# Reading a nanobody interface on a short-chain dehydrogenase

The starting design is a nanobody that meets a short-chain dehydrogenase from Bacillaceae in three places. Its CDR2 loop lies against a helix, CDR3 pairs with a strand, and CDR and framework residues surround a loop phenylalanine.

Target sequence: MVANKVVFITGAASGIGYEIGVEFAKQGAKIAFSDVNENVHEVVKDLNEKGYDCISFTCDVTKEDDIQQSIQATFNHYGRMDVLIGVASGKCGFTTLSIFQGR

Starting nanobody: QVQLQESGGGLVQAGGSLRLSCAASGRTDSIIIMGWFRQAPGKEREFVAAVIVISGRTYNADSVKGRFTISRDNAKNTVSLQMNSLKPEDTAVYYCAAKAIDEDTGISIDYWGQGTQVTVSS

The predicted pose of the binder on its target:
């Protein structure tokens, strides 16, 4: 389902976002982990040491420029971006990011 | 599209139990997370429990750990919330939620049910 796909996930430093990213990586996906909390970089460093192909961004989803820059950087790194998963930072839950509507 | 329908709410005395159910229909194969939120009068909606579809792993809010259990029947695309040892502060409208990946855009979309009332009397 997600093998060889490039997945960008917000709210991914902890909780449900992190778990989704790890599970997709186990399925063979390439993951961009993003979160407003800078500890997302240590999370990805640990995952890279375990052999998972992933990158990280500090990204405030309430700032359109942060999202656009992170998405562009993901595309530049992997050459594609297939899936975007929006998870609320600081909550285990659900969000819809308004800047993605209409794409 | 995904449609969600909750059932099982009602009135129960403190210490009692209820089981909520949520049936998903539509493009259910795109669902990656299912879960429950609740909203008490005058309060913000809060997370209760979720299950990650691909792994089966579950998460519970601290306020309900040990009392509520989320489970999912993959064959029926239903998620249930078993609520035990209910307290008056569990009184709220409970919403089923699903996060699904839109096949056309690749962007995740959140879907919500209409809610089911749970009232716990002292």
């Amino acid at each position: 389902m997600v093998a060889n796909k490039v997945v960008f996930i917000t709210g991914a430093a902890s909780g449900i976002g992190y778990e989704i990213g790890v599970e997709f990586a186990k399925q063979g996906a390439k993951i961009a982990f993003s979160d407003v909390n800078e500890n997302v970089h240590e999370v990805v460093k640990d995952l890279n040491e375990k052999g998972y192909d992933c990158i990280s961004f500090t990204c405030d989803v309430t700032k359109e420029d942060d999202i656009q820059q992170s998405i562009q950087a993901t595309f530049n790194h992997y050459g594609r971006m297939d899936v975007l998963i929006g998870v609320a930072s600081g909550k285990c839950g659900f969000t819809t990011l308004s800047i993605f509507q209409g794409r | 599209q995904v449609q969600l329908q909750e059932s099982g709410g009602g009135l129960v005395q403190a210490g009692g139990s209820l089981r909520l159910s949520c049936a998903a229909s539509g493009r259910t194969d795109s669902i990656i997370i299912m879960g429950w939120f609740r909203q008490a009068p005058g309060k913000e909606r809060e997370f209760v429990a979720a299950v990650i579809v691909i792994s089966g792993r579950t998460y519970n809010a601290d306020s309900v750990k040990g009392r509520f259990t989320i489970s999912r029947d993959n064959a029926k695309n239903t998620v249930s919330l078993q609520m035990n040892s209910l307290k008056p502060e569990d009184t709220a409208v409970y919403y089923c939620a699903a996060k699904a990946i839109d096949e056309d855009t690749g962007i995740s979309i959140d879907y919500w049910g209409q809610g089911t009332q749970v009232t716990v009397s002292s």

All structures here are computed, and calculation, not experiment, decides whether a change helps binding. Numbering runs sequentially along each chain, not by an antibody scheme. Each round makes substitutions in the template, the best nanobody so far. Substituted residues are always the binder's, and the partners they touch are the target's.

## The strand pairing and its surroundings

Round 1 puts isoleucine in place of Lys99, lysine in place of Ser108 and tyrosine in place of Asp110. Lys99 and Asp110 touch Phe94 and hydrogen-bond to target backbone. Ser108 pairs with the Leu84 backbone, touches Ile85 and bonds to the Gly86 backbone. Do these substitutions improve, impair or maintain binding?

Result: They likely impair it severely, and no reliable pose emerges. Disturbing these CDR3 hydrogen bonders together may unseat the loop.

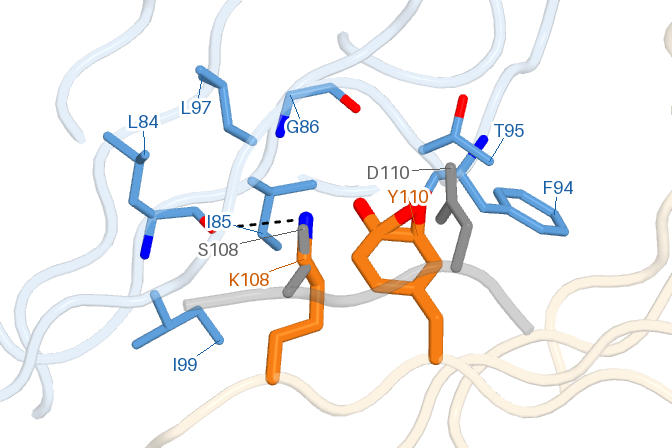
Lysine at 108 and tyrosine at 110 near target Leu84, Gly86 and Phe94, with old side chains gray, new ones orange and target residues blue. Dashes in these pictures mark polar contacts in a single prediction; the text counts only contacts that most of the models share.

Round 2 tries valine in place of Gly35, which grazes Phe94, asparagine in place of Ile54, which contacts Glu23, Phe24 and Gln27, and tyrosine in place of the strand-pairing Ser108. How would you characterise the impact on the bound state?

Result: It is predicted to be greatly destabilised, with no dependable placement. Tyrosine may crowd the strand while asparagine gives up nonpolar contact.

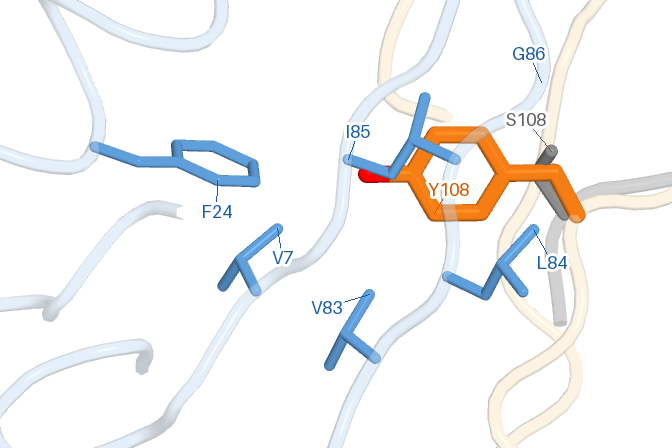
Tyrosine at 108, laid onto the template's pose, near target Leu84, Ile85 and Gly86.

Round 3 puts tryptophan in place of Arg57, which forms a salt bridge with Glu19, and alanine in place of Ser108, the partner of Leu84 and Gly86. Is this a gain or a loss for binding?

Result: Seemingly a heavy loss, as the model cannot settle on a complex. Tryptophan has no charge and alanine no hydroxyl, and either absence could matter.

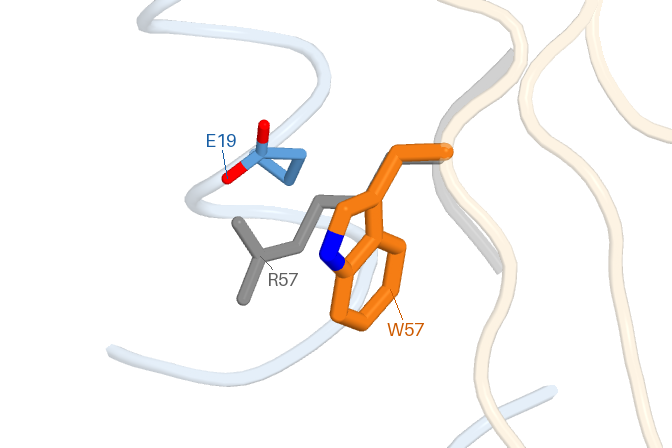
Tryptophan at 57, laid onto the template's pose, beside target Glu19.

Round 4 has phenylalanine in place of Ile32, which rests on Ile85, and isoleucine in place of Gly35, near Phe94. Is this likely to harm binding?

Result: Yes, it is likely harmful. Phe32 reaches Phe24 as well as Ile85, but Ile35 finds no steady partner. The pose shifts, and binder Ile33 leaves Ile16 and Phe94, so the new contact seems to cost more than it brings.

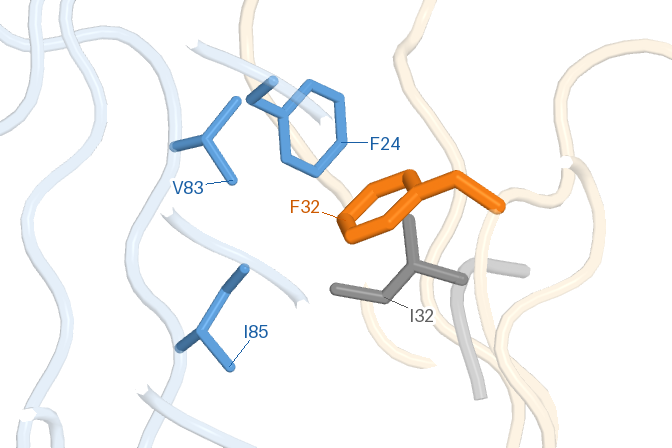
Phenylalanine at 32 with target Phe24, Val83 and Ile85.

Round 5 puts serine in place of Thr105, which has no steady partner, glycine in place of Ser108 on the strand, and glutamate in place of Asp110, beside Phe94 and Thr95. Would these be worth keeping?

Result: No, predicted binding declines sharply and the pose becomes uncertain. Glycine may loosen the strand pairing, and the longer acid may miss the Thr95 backbone.

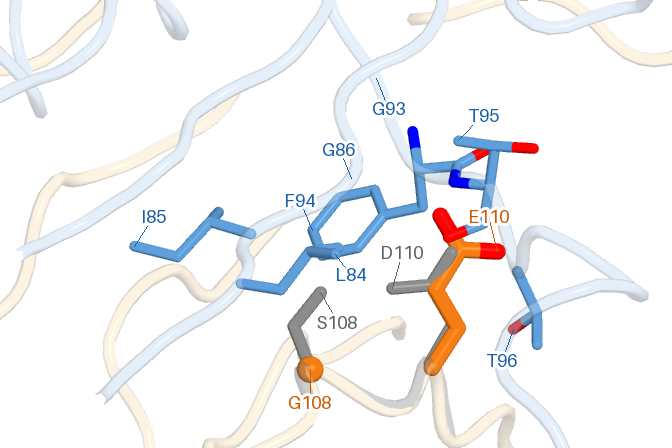
Glutamate at 110 and glycine at 108, laid onto the template's pose, near target Ile85, Phe94 and Thr95.

Round 6 uses alanine in place of Gly106, proline in place of Ile107 and threonine in place of Ser108. The old residues at 106 and 108 pair with the Leu84 backbone, while Ile107 touches Leu84 and Phe100. Estimate the effect on binding.

Result: Likely impaired. The binder shifts, Thr108 pairs with Asp82 instead, and Ala106 and Pro107 only skim the target. Proline suits strands poorly and may help push the pairing out of register.

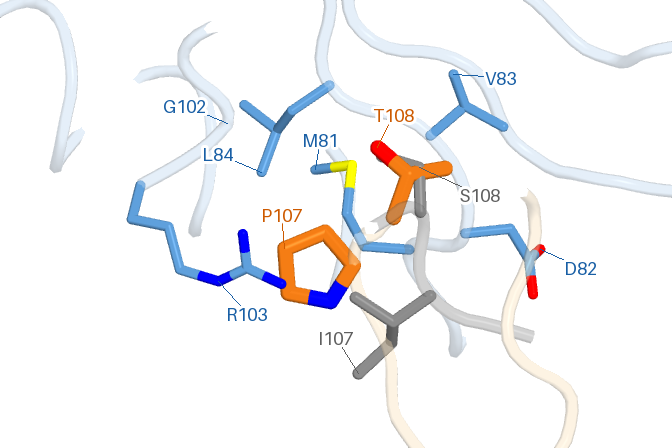
Threonine at 108 and proline at 107, with the old binder laid onto the new pose, near target Asp82, Val83 and Leu84.

## The helix face and the Phe94 loop

Round 7 puts methionine in place of Ile52, which touches Glu19, and arginine in place of Tyr59, which lies along Gly15, Ile16 and Glu19 and hydrogen-bonds to that glutamate. What happens to the bound state?

Result: Its predicted stability is about unaltered, so the template stays. Met52 adds Ile20, while Arg59 keeps only Gly15 and forms no salt bridge. Gains and losses may cancel.

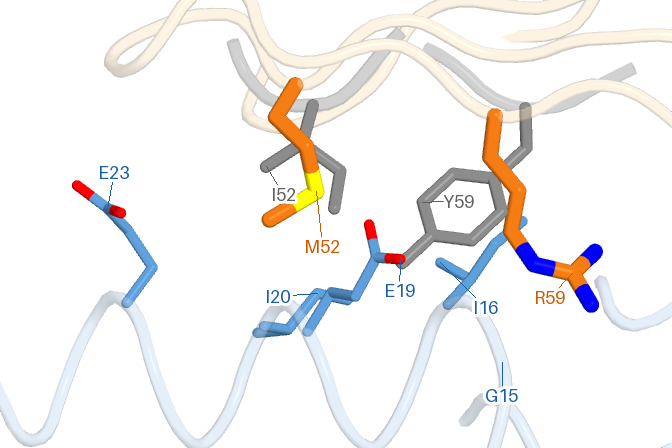
Arginine at 59 and methionine at 52 near target Gly15, Glu19 and Ile20.

Round 8 places serine in place of both Gly106, paired with Leu84, and Asp110, which touches Phe94 and bonds to the Thr95 backbone. Gain or loss, in your view?

Result: A predicted loss. Ser106 keeps the pairing and adds a bond to the Asp82 backbone, but Ser110 hardly reaches the loop. The lost hold on Thr95 is a plausible cause.

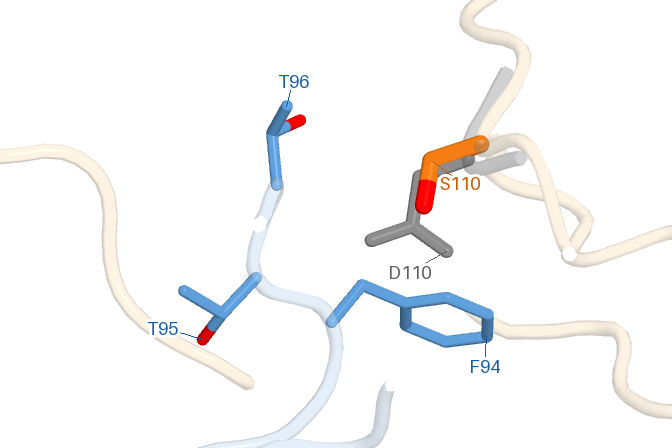
Serine at 110 near target Phe94, Thr95 and Thr96.

Round 9 puts glycine in place of Ala50, which brushes Ile16, and aspartate in place of Ser55, which sits against Glu23. Is harm to binding likely?

Result: Yes, harm is predicted. Gly50 has no steady contact, and Asp55 brings negative charge close to Glu19 and Glu23, which probably repel it.

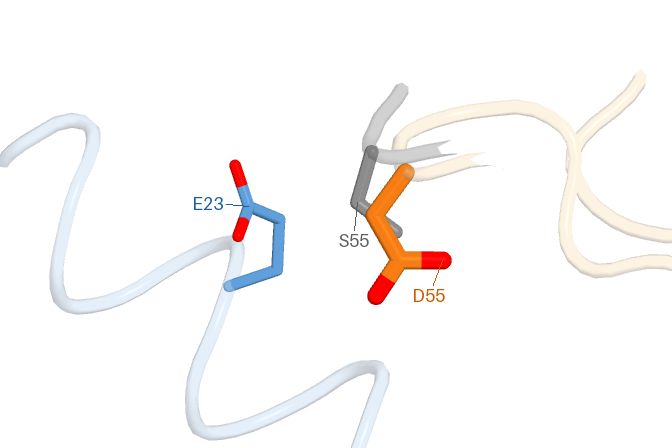
Aspartate at 55 beside target Glu23.

Round 10 tries leucine in place of both Ile33, which contacts Ile16, Ile20 and Phe94, and Lys99, which touches Phe94 and bonds to the Gly86 and Thr95 backbones. If adopted, would the pair help?

Result: Not especially; computed binding barely changes, and the pair is set aside. Leu33 loses Ile20, while Leu99 lies against Phe94 and Thr95, and binder Glu44 gains a salt bridge with Lys91. New contacts can apparently offset the lysine's hydrogen bonds.

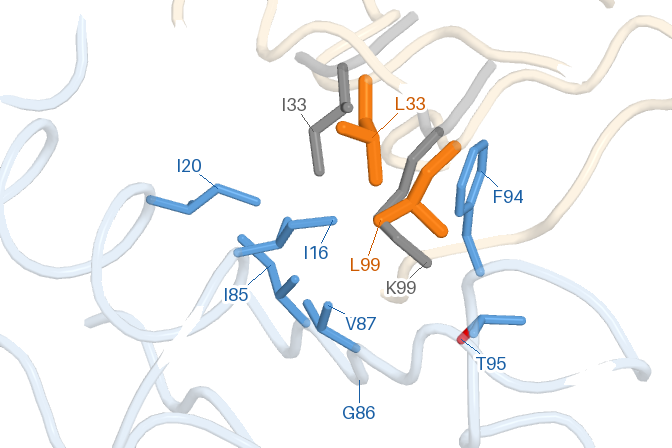
Leucines at 99 and 33 among target Ile16, Ile20, Phe94 and Thr95.

Round 11 has leucine in place of Ile52, next to Glu19, and valine in place of Ile107, which touches Leu84 and Phe100. Is binding improved, impaired or maintained?

Result: Likely maintained, leaving the template as it is. Leu52 adds Ile20, and the shorter Val107 keeps Leu84 but loses Phe100. Both sites seem to tolerate modest nonpolar swaps.

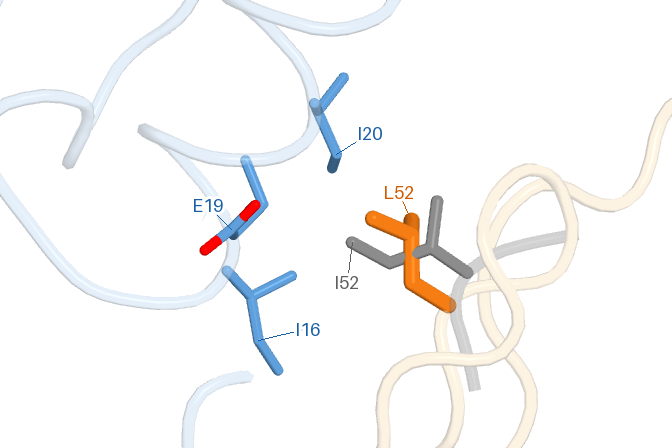
Leucine at 52 with target Ile16, Glu19 and Ile20.

Round 12 puts glycine in place of Ser55, leucine in place of Tyr59 and phenylalanine in place of Lys99. These residues meet Glu23, the Gly15 to Glu19 stretch, and Gly86, Phe94 and Thr95, respectively. How does the bound state respond?

Result: It is predicted to be strongly destabilised, without a credible pose. A rigid ring may fit position 99 less well than leucine, though the other substitutions could be responsible.

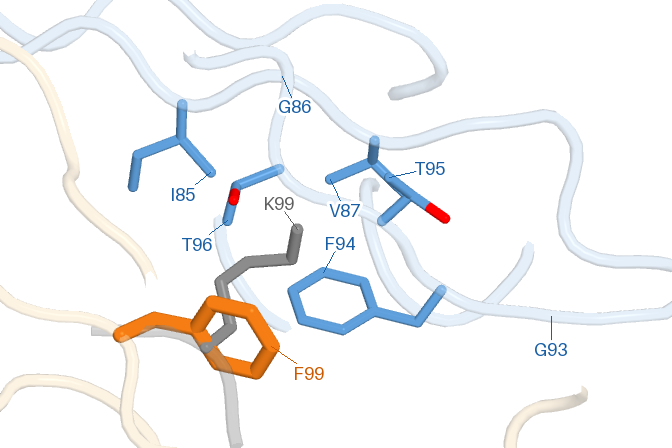
Phenylalanine at 99 near target Gly86, Phe94 and Thr95.

Round 13 uses valine in place of Ile52, which rests on Glu19, and tyrosine in place of Ala98, which grazes Phe94. Would you call this a gain or a loss?

Result: Seemingly a gain, and both substitutions enter the template. Val52 touches Ile16 instead, Tyr98 still only grazes Phe94, and binder Ile33 picks up Gly93. These small contact changes do not clearly explain the result.

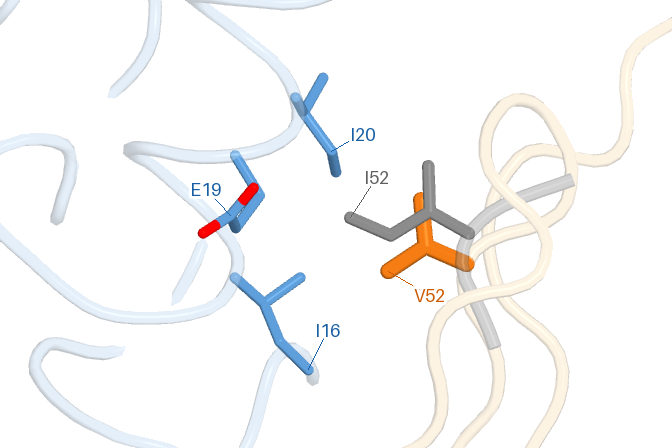
Valine at 52 with target Ile16, Glu19 and Ile20.

## Around target Ile85 and Gly86

Round 14 puts serine in place of Gly106 and aspartate in place of Ser108. Both old residues pair with Leu84, and Ser108 also meets Ile85 and Gly86. Is this likely to be harmful?

Result: Yes, binding is expected to weaken. Yet Asp108 preserves the serine's contacts and Ser106 adds a bond to the Asp82 backbone, so the contacts offer little explanation. Burying a charge or constraining the glycine's backbone might carry a cost.

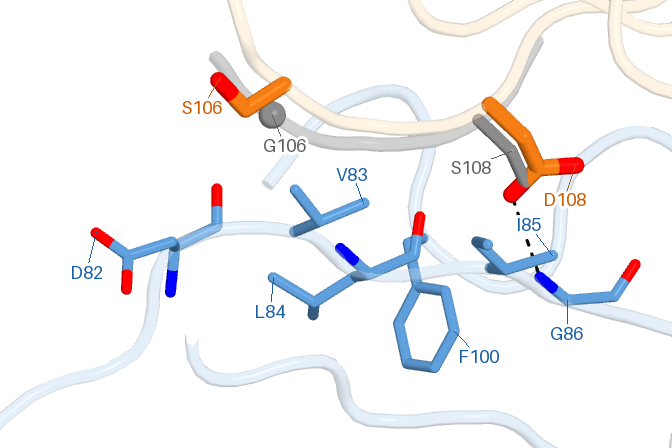
Aspartate at 108 and serine at 106 along target Asp82, Leu84, Ile85 and Gly86.

Round 15 tries alanine in place of Ile32, aspartate in place of Ser55 and isoleucine in place of Lys99. Ile32 touches Ile85, Ser55 touches Glu23, and Lys99 meets Gly86 and Phe94. Are these worth adopting?

Result: No, predicted binding falls steeply, and no trustworthy complex forms. Lost nonpolar contact, charge repulsion and a missing hydrogen bond may add up.

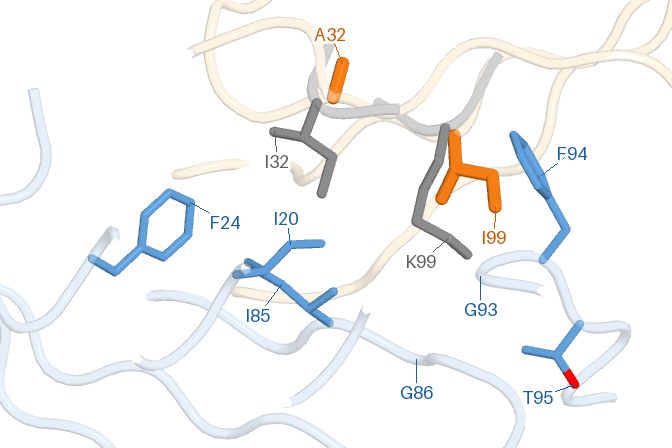
Isoleucine at 99 and alanine at 32, laid onto the template's pose, near target Ile85, Gly86 and Phe94.

Round 16 puts leucine in place of Ile32, on Ile85, and alanine in place of both Tyr98, which brushes Phe94, and Asp110, which touches Phe94 and bonds to the Thr95 backbone. Which way does binding move?

Result: It is likely impaired. Leu32 adds Phe24, but neither alanine holds a steady contact. A weaker grip on the Phe94 loop may outweigh the addition.

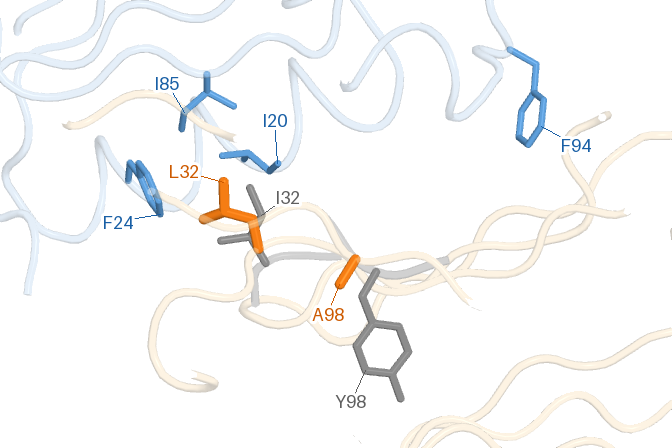
Leucine at 32 and alanine at 98 near target Phe24, Ile85 and Phe94.

Round 17 has asparagine in place of both Ser55 and Lys99, and lysine in place of Ala97. Ser55 touches Glu23, the other two touch Phe94, and Lys99 bonds to the Gly86 backbone. How would you describe the impact?

Result: The modelled bound state is destabilised. Lys97 bonds to the Phe94 backbone, but Asn99 loses Gly86, Asn55 only grazes Glu19, and binder Asp110 lets go of the loop. The new bond seems insufficient compensation.

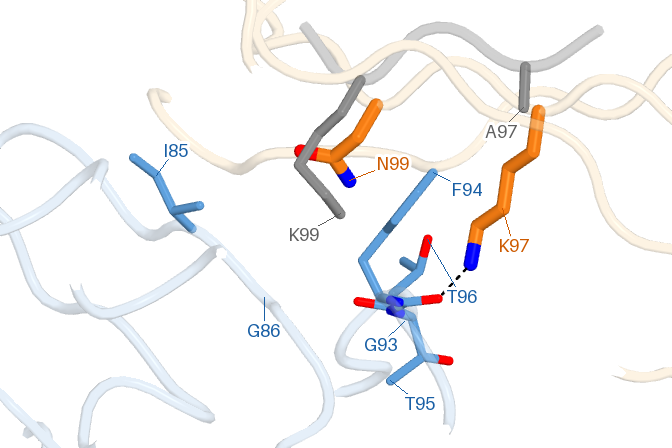
Asparagine at 99 and lysine at 97 near target Gly86, Phe94 and Thr95.

## Along target Ile16 to Glu23

Round 18 puts leucine in place of Gly35, phenylalanine in place of Val52 and isoleucine in place of Tyr59. Gly35 grazes Phe94, while Val52 and Tyr59 touch Ile16. Is the variant a gain or a loss?

Result: A predicted gain, and all three join the template. The pose shifts: Leu35 meets Ile16, Phe52 spans Glu19, Ile20 and Glu23, and Ile59 touches Glu19. Binder Ser55 now hydrogen-bonds to Glu23, and Ile32 moves from Ile85 to Phe24. Fuller coverage of the helix probably helps, though no substitution can be credited alone.

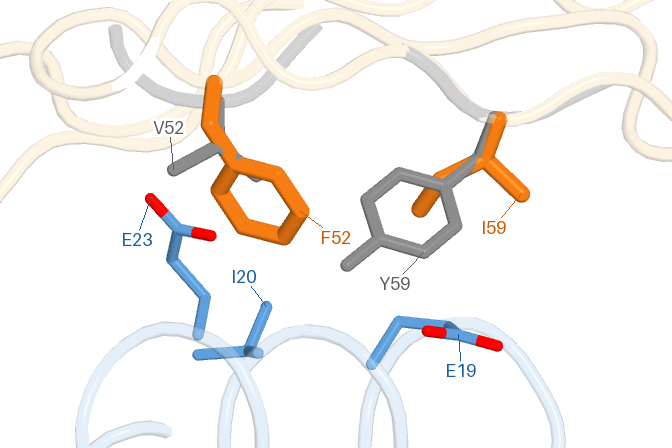
Phenylalanine at 52 and isoleucine at 59, with the old binder laid onto the new pose, against target Glu19, Ile20 and Glu23.

Round 19 uses leucine in place of Ile33, which touches Ile20, and proline in place of Ser55, which hydrogen-bonds to Glu23. Is this likely to hurt binding?

Result: No, it is likely neutral, and the template stands. Leu33 keeps Ile20, Pro55 rests against Glu23, and binder Ile54 gains a backbone hydrogen bond to Gln27, perhaps offsetting the serine's lost bond.

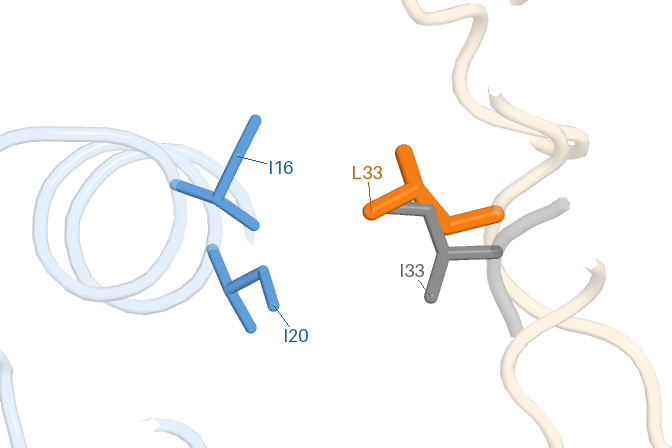
Leucine at 33 with target Ile16 and Ile20.

## What the target wants

The best design overall comes from round 18 and differs from the start by Leu35, Phe52, Ile59 and Tyr98. It is predicted to bind better than the start, with moderate confidence in the modelled interface.

Final nanobody: QVQLQESGGGLVQAGGSLRLSCAASGRTDSIIIMLWFRQAPGKEREFVAAVFVISGRTINADSVKGRFTISRDNAKNTVSLQMNSLKPEDTAVYYCAYKAIDEDTGISIDYWGQGTQVTVSS

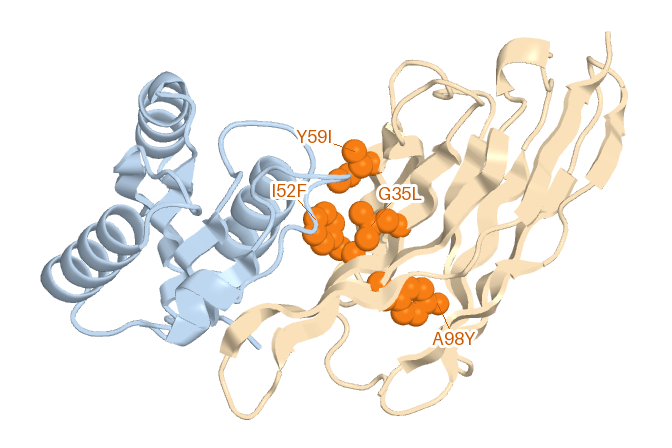
The whole final complex, with the target pale blue, the binder pale orange and side chains that differ from the start as orange spheres.

On the helix, the predictions favor nonpolar side chains at binder positions 32, 33, 35, 52 and 59, covering target Ile16, Ile20, Phe24 and the stems of Glu19 and Glu23. The combination matters, since valine and isoleucine at 35 and leucine at 59 appear only in poorer variants. The two glutamates suit a positive Arg57 and an uncharged serine or proline at 55, where aspartate is best avoided.

At the strand, the predictions favor Gly106 and Ser108 pairing with target Leu84, with a nonpolar residue such as isoleucine or valine between them, not proline. Binder Ile101 covers target Val83 and Ile85. Lys99 reaches the Gly86 backbone, with leucine the only replacement seen in a variant that holds level, and Asp110 maintains contact with Phe94. Every variant altering 106, 108 or 110 is predicted to bind less well. Those substitutions never come alone, but the pattern favors preserving these CDR3 residues while fitting nonpolar side chains to the helix.